The starting design is a 67-residue helical minibinder with no convincingly predicted resting place on its target, a protein from an unclassified Faecalibacterium that contains the C-terminal domain of sporulation initiation factor Spo0A. All structures and outcomes here are computed rather than measured, so real binding may differ.

Target: MDKKNVLLDILRPFGIVSQYAGCAQLIRAVELTLENPDAIQAVHKQIYAVIAKEYGIQPKSVESNIRTVSAVAWATDPVRLKKVAGFSLHGQPSAVEFIEIFSNYMQRKDMKETVHS

Starting design: DQIDAEIANDARTFRDNMEMAEDIIKELKSSPENRKEAAERLKYMLKVLKFIAEKMKERLEEKAAKQ

This is the structural model for those sequences.
Amino acid sequence: MDKKNVLLDILRPFGIVSQYAGCAQLIRAVELTLENPDAIQAVHKQIYAVIAKEYGIQPKSVESNIRTVSAVAWATDPVRLKKVAGFSLHGQPSAVEFIEIFSNYMQRKDMKETVHS
Amino acid sequence: DQIDAEIANDARTFRDNMEMAEDIIKELKSSPENRKEAAERLKYMLKVLKFIAEKMKERLEEKAAKQ
Repeated sequence: MDKKNVLLDILRPFGIVSQYAGCAQLIRAVELTLENPDAIQAVHKQIYAVIAKEYGIQPKSVESNIRTVSAVAWATDPVRLKKVAGFSLHGQPSAVEFIEIFSNYMQRKDMKETVHS
Repeated sequence: DQIDAEIANDARTFRDNMEMAEDIIKELKSSPENRKEAAERLKYMLKVLKFIAEKMKERLEEKAAKQ
């Protein structure tokens, strides 16, 4: 399954498109978290620094780009974002929370696909 | 009131993203190697701030219309 295309389809209703650097960096962060779930516990070293090296930018810029995307999502459709999260959000997600929302969503989707149906 | 909660949330979102814009401005001043990228991020952040402000305006107008 192409995780990138699934994530792009989820992000599109929020106006978050692949041309925006934060979109690509969020998707990459979700991929890293799915590969190593413990990475989110050390997000700066295990996620932001890794992506920053790949893009030739600062780790704080990666965090900033992802927070900007979360702001767009929250401002555009907070009800839909709460549904994707599967529980109540009380405000704009932090960059870490935003990554967790989509990594958890992808894990739930993978579990349904691996269950006998 | 649900509309009041949405307006308060939009205001918090706006404030937090203004703080991010201030951080980008500091980066423009301190990191010549990142200046072009930081300028592009600032341009996009200003569009996002405008979008949030427009959403707040819509909600304030909705509240006024219901009163």

Problem 1: Should N17W/I24T/M45T go into the affinity-maturation round?

Solution: No, predicted binding weakens. The binder's first helix gains a bulky aromatic ring, and each of the two helices trades a hydrophobic side chain for a small, polar threonine. Neither version docks reliably, so contacts cannot explain the decline.

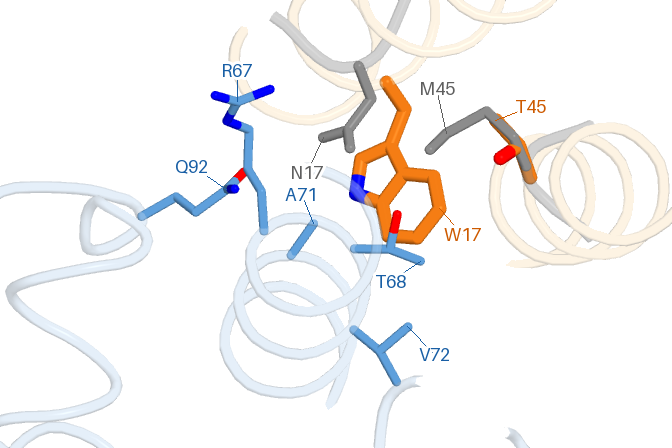
N17W and M45T near target Arg67, Thr68, Ala71 and Gln92, with old side chains gray, new ones orange and target residues blue. Here and below, any dashes link polar atoms that lie close in one sampled model; the description keeps to bonds found in a majority of the models.

Problem 2: If N17E/R41M/Y44I were adopted, would it be worth keeping?

Solution: No, modelled binding declines. The first helix gains a negative charge, while the second loses a positive charge and an aromatic ring. There is still no dependable interface to interpret.

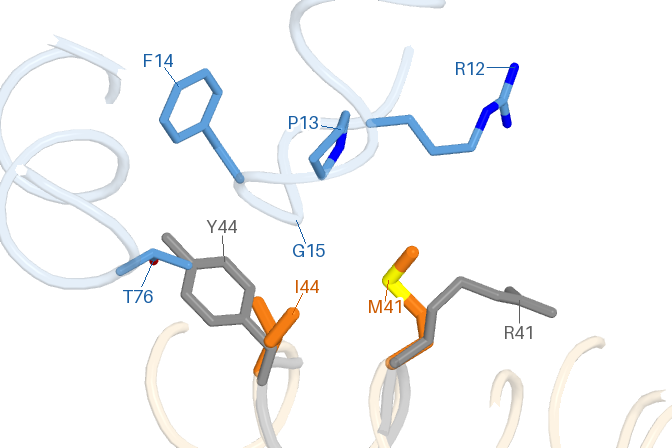
R41M and Y44I near target Pro13, Phe14 and Thr76, with the old binder laid onto the new pose.

Problem 3: What is the predicted effect of Y44R on binding?

Solution: Negative. A flexible, charged arginine replaces the second helix's tyrosine. This single mutation suggests that tyrosine suits the position better, though both placements are too uncertain to show why.

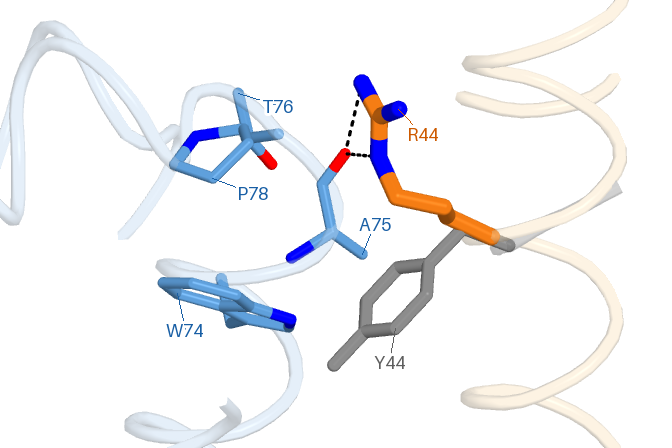
Y44R near target Trp74, Ala75 and Pro78, with the old binder laid onto the new pose.

Problem 4: Does the binder attach better after T13L/E37Y/V48Y?

Solution: No, it is predicted to attach less well. A leucine on the first helix and two tyrosines on the second offer more surface to bury, yet no clear binding mode emerges.

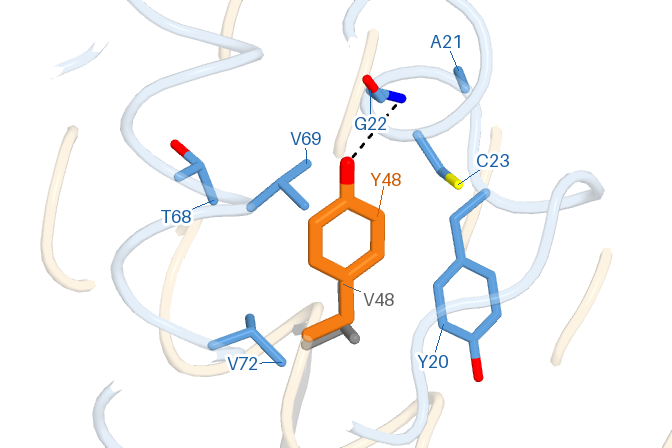
V48Y near target Tyr20, Thr68 and Val72, with the old binder laid onto the new pose.

Problem 5: How would you characterise the outcome of N9V/E37D/R41K?

Solution: Impaired binding is predicted. Valine replaces a polar amide on the first helix, and two second-helix side chains keep their charges but lose reach. The binder's placement remains unresolved.

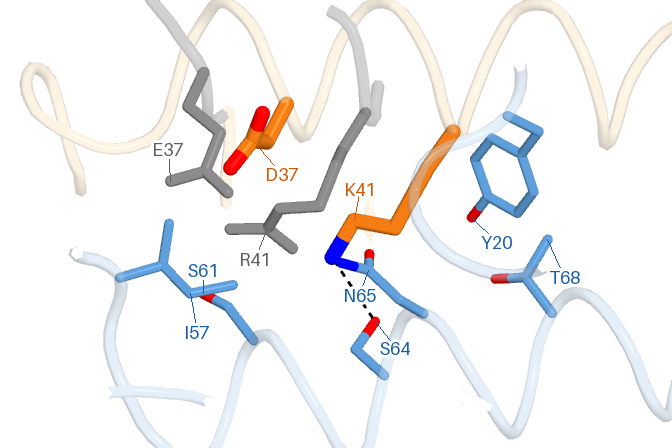
R41K and E37D near target Ile57, Ser64 and Asn65.

Problem 6: Should Y44I/K55R/R59M go into the maturation round?

Solution: No, it is expected to undermine binding. The second helix loses a ring, swaps one basic residue for another and gives up a positive charge. No trustworthy contacts point to a cause.

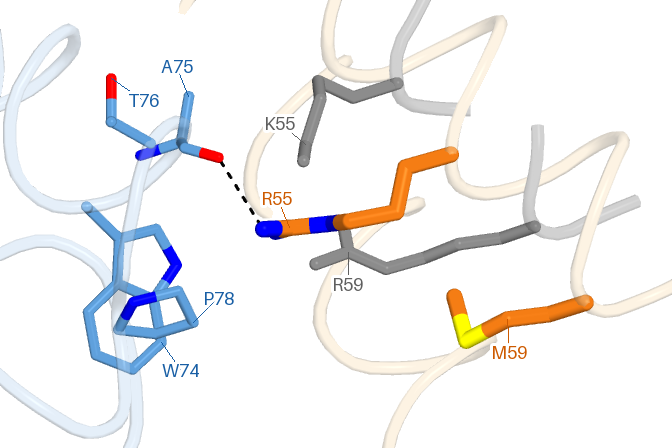
K55R and R59M near target Trp74, Ala75 and Thr76.

Problem 7: Would R12T/Y44V be worth keeping?

Solution: No, computed binding declines, again without a settled pose. Both new residues are smaller and beta-branched, a shape that helices generally disfavor. The starting design remains the best design so far.

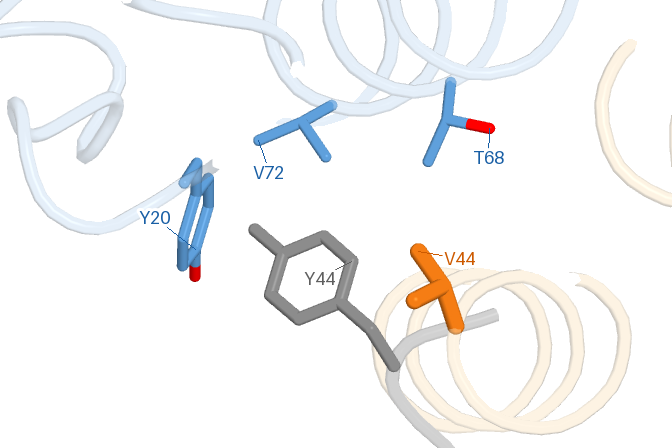
Y44V near target Tyr20, Thr68 and Val72.

Problem 8: What is the predicted effect of M20F on binding?

Solution: Strongly positive. With Met20 the binder has no reliable placement; with Phe20 it docks, laying the first-helix ring against target Ser64, Arg67 and Thr68. Those helical residues are polar, but arginine's carbon chain and threonine's methyl group offer nonpolar surface. A flat, rigid ring plausibly covers it better than flexible methionine. This becomes the best design so far.

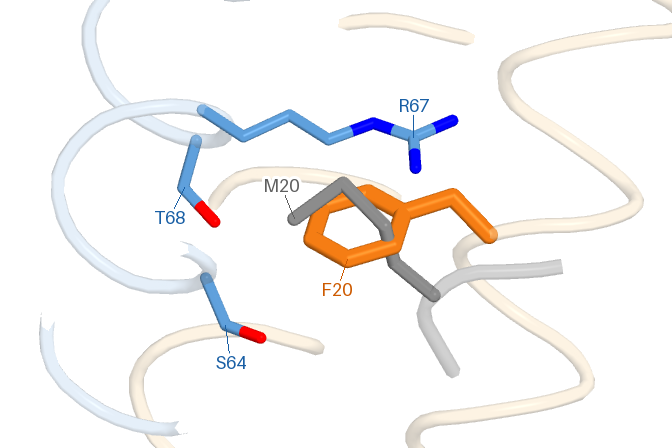
M20F beside target Ser64, Arg67 and Thr68.

Problem 9: Does the binder attach better after T13D/R59K/L60E?

Solution: Yes, it is predicted to. The binder's Thr13 only grazes target Trp74 and Gln92, whereas Asp13 hydrogen-bonds to Trp74, whose ring NH is a natural partner for a carboxylate. Binder positions 59 and 60 make no lasting contact before or after. The new bond is a plausible explanation, but this trial does not isolate it. All three mutations carry forward.

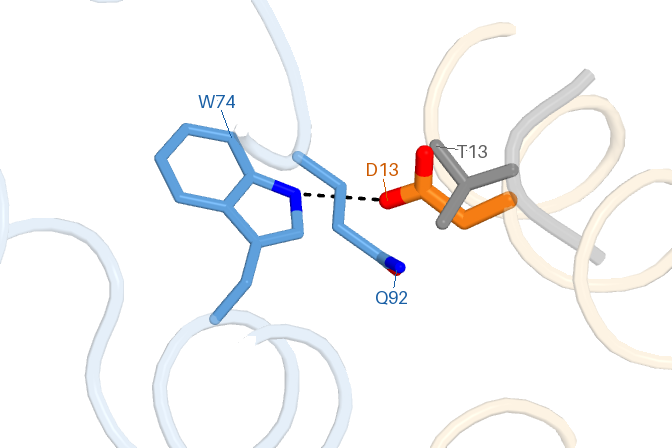
T13D beside target Trp74 and Gln92.

Problem 10: How would you characterise the outcome of F20W/F51N?

Solution: Predicted binding is severely impaired, and the pose becomes uncertain. Tryptophan may be too large for the patch that binder Phe20 covers. On the second helix, asparagine replaces a ring that rests against target Ala75 and Thr76. Either change could be responsible.

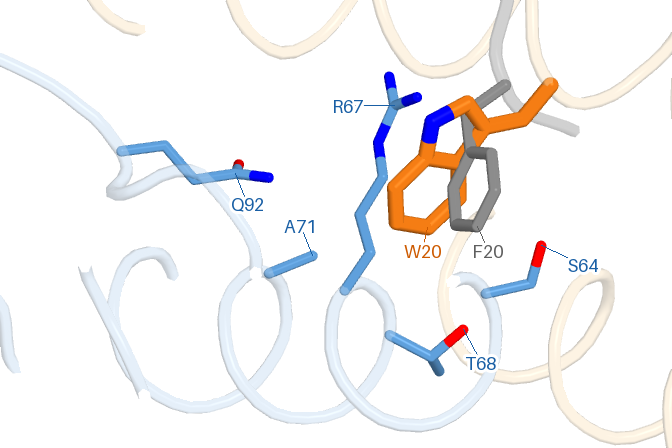
F20W near target Ser64, Arg67 and Thr68, with the variant laid onto the earlier pose.

Problem 11: Should E40L go into the maturation round?

Solution: No, modelled binding falls sharply. Leucine lies against target Tyr20 just as the second helix's Glu40 does, but other contacts shift. The binder loses Asp13's bond to target Trp74 and Met45's packing against target Thr68. Meanwhile, its Asp16 backbone bonds to target Arg67, and its Glu37 meets target Tyr20 and bonds to the Ala21 backbone. The rearrangement appears to cost more than it returns.

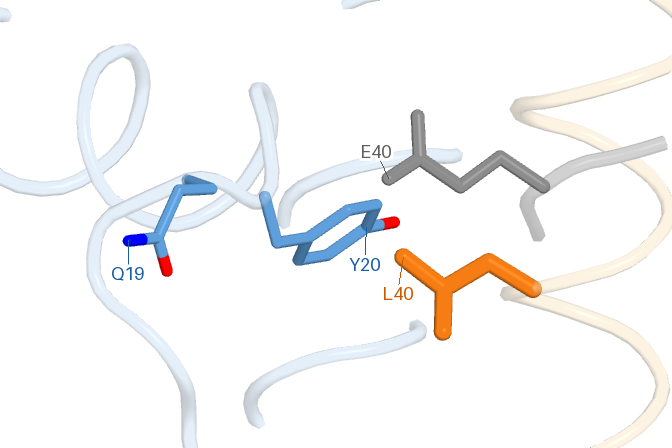
E40L beside target Gln19 and Tyr20.

Problem 12: If N17D/R41L/M45T were adopted, would it be worth keeping?

Solution: No, predicted binding drops steeply and the docking is no longer dependable. In the best design so far, binder Asn17 hydrogen-bonds to target Gln92, Arg41 lies against target Ser64 and Asn65 and bonds to the latter, and Met45 covers target Thr68 and Ala71. Leucine cannot supply arginine's hydrogen bond, threonine lacks methionine's reach, and aspartate lacks asparagine's donor group, so all three may contribute.

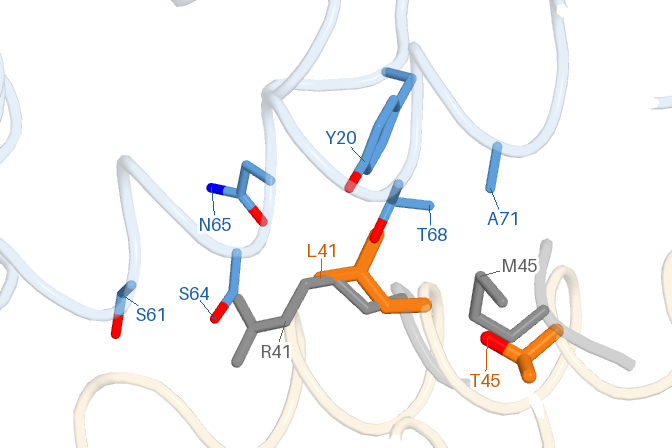
R41L and M45T near target Ser64, Asn65, Thr68 and Ala71, with the variant laid onto the earlier pose.

Problem 13: What is the predicted effect of E40M/M45S on binding?

Solution: Strongly negative, with no clear pose remaining. Methionine removes the charge beside target Tyr20, and serine is probably too short to take over the packing against target Thr68 and Ala71. Their separate costs are unknown.

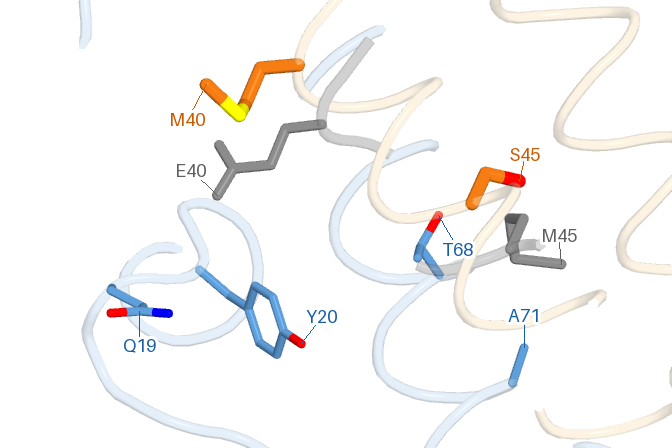
M45S and E40M near target Tyr20, Thr68 and Ala71.

Problem 14: Does the binder attach better after E40N?

Solution: No, it is expected to attach less well. The shorter, neutral asparagine loses steady contact with target Tyr20, although binder Val48 gains contact with target Ala75. Since leucine keeps the Tyr20 contact and still fares badly, glutamate's charge may matter along with its reach.

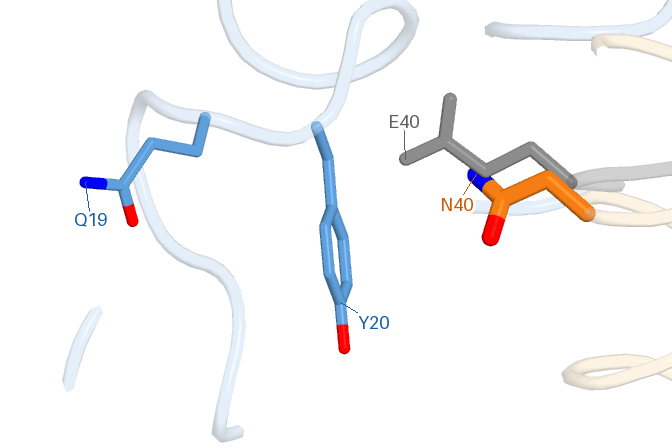
E40N near target Gln19 and Tyr20.

Problem 15: How would you characterise the outcome of E22R/F51T?

Solution: Improved binding is predicted. Binder position 22, on the first helix, reverses its charge without steadily touching the target in either form. Binder Thr51 keeps phenylalanine's contact with target Ala75 but gives up Thr76. The contacts do not explain the gain, which could reflect altered charge or reduced bulk. Both mutations join the best design so far.

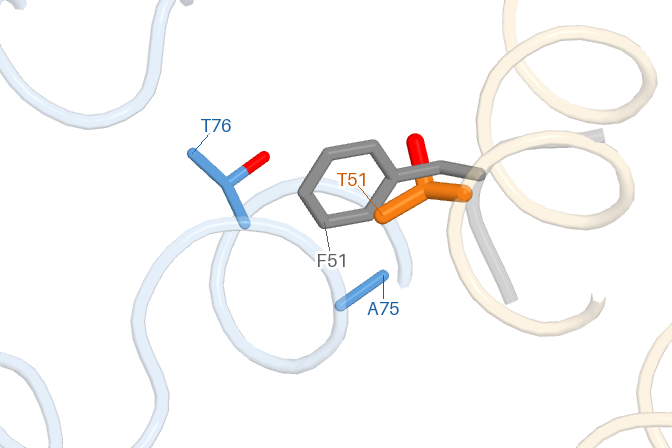
F51T beside target Ala75 and Thr76.

Problem 16: Should F20H/Y44R go into the maturation round?

Solution: No, computed binding weakens and the binder sits differently. Its more polar His20 does not hold the patch that phenylalanine covers. Where binder Tyr44 rests against target Tyr20 and Val72, Arg44 instead meets target Trp74, Ala75 and Pro78, bonding to the backbone of the first two. The new bonds apparently do not make up for the lost aromatic packing.

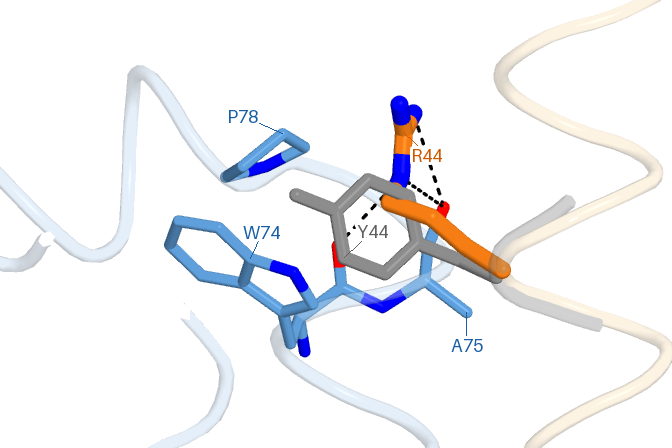
Y44R beside target Trp74, Ala75 and Pro78, with the old binder laid onto the new pose.

Problem 17: Would E27K/E37W/R41A be worth keeping?

Solution: No, predicted binding declines greatly and the placement becomes unreliable. Binder Glu27 only brushes target Ser61, but Glu37 leans on target Ile57, and both Glu37 and Arg41 hydrogen-bond to target Asn65. Replacing that polar pair with a bulky ring and a methyl group plausibly leaves the target's amide without its partners.

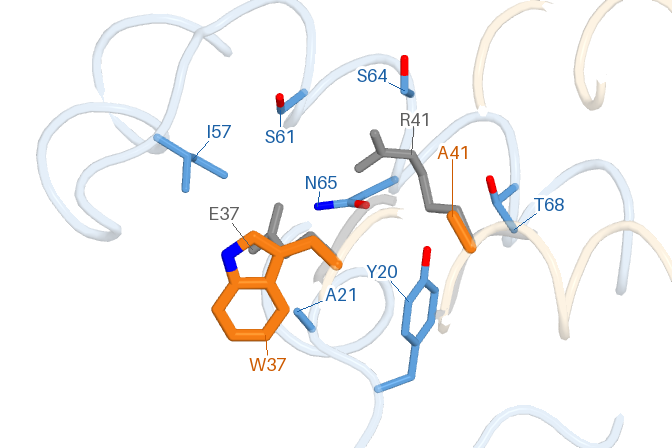
E37W and R41A near target Ile57, Ser64 and Asn65, with the variant laid onto the earlier pose.

Problem 18: What is the predicted effect of F20M/R41Y/K55R on binding?

Solution: Strongly negative, and the pose is again unresolved. Restoring binder Met20 undoes the mutation that first gave a clear docking, making it a likely contributor. However, the trial also replaces binder Arg41, a partner of target Asn65, and Lys55, which bonds to the backbone of target Ala75.

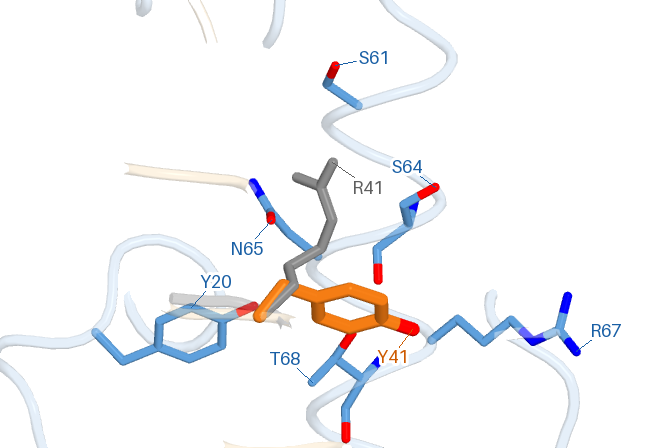
R41Y near target Tyr20, Ser64 and Asn65, with the variant laid onto the earlier pose.

Problem 19: Does the binder attach better after N34F/E37V/K55I?

Solution: No, it is predicted to attach far less well, with no settled position. Three polar residues on its second helix turn hydrophobic. Asn34 only skims target Ser61, so the likelier costs are the side-chain hydrogen bonds to target Asn65 and the Ala75 backbone, which valine and isoleucine cannot make.

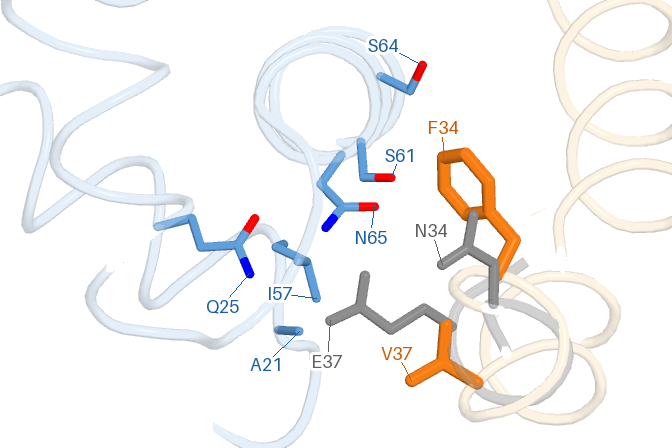
N34F and E37V near target Ile57, Ser61 and Asn65.

The best design overall comes from trial 15. It carries T13D/M20F/E22R/F51T/R59K/L60E, has a confidently modelled interface and is predicted to bind far better than the start.

Final design: DQIDAEIANDARDFRDNMEFARDIIKELKSSPENRKEAAERLKYMLKVLKTIAEKMKEKEEEKAAKQ

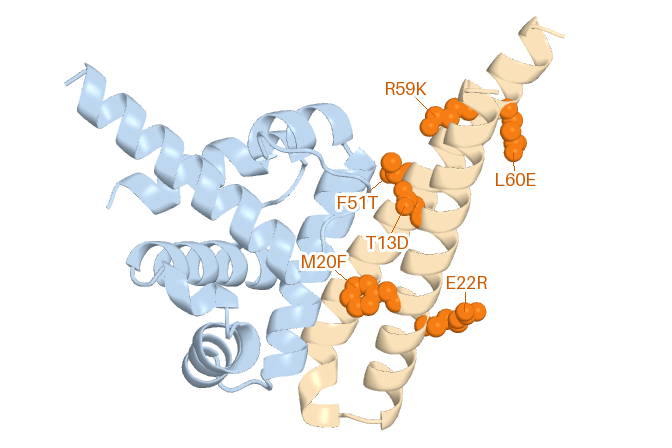
The final complex, with the target pale blue, the binder pale orange and side chains that differ from the start as orange spheres.

For this target, the predictions favor a binder with central packing flanked by hydrogen bonds. The clearest preference is phenylalanine at binder position 20, against target Ser64, Arg67 and Thr68. On the same helix, Asp13 and Asn17 supply polar partners for target Trp74 and Gln92.

Along the binder's second helix, aromatic Tyr44 and hydrophobic Met45 and Val48 cover target Tyr20, Thr68, Ala71 and Val72, while a small threonine suffices at position 51. Long, charged side chains complete the interface: Glu37 and Arg41 bond to target Asn65, Lys55 reaches the backbone of target Ala75, and Glu40 lies against target Tyr20, where it is preferred over both leucine and asparagine.

The predictions discourage making those charged residues hydrophobic, shortening Met45, or replacing Phe20 or Tyr44. Much of that evidence comes from combined mutations, so the firmest lessons are the ones tested singly on a well-defined interface: phenylalanine at binder position 20 and glutamate at 40.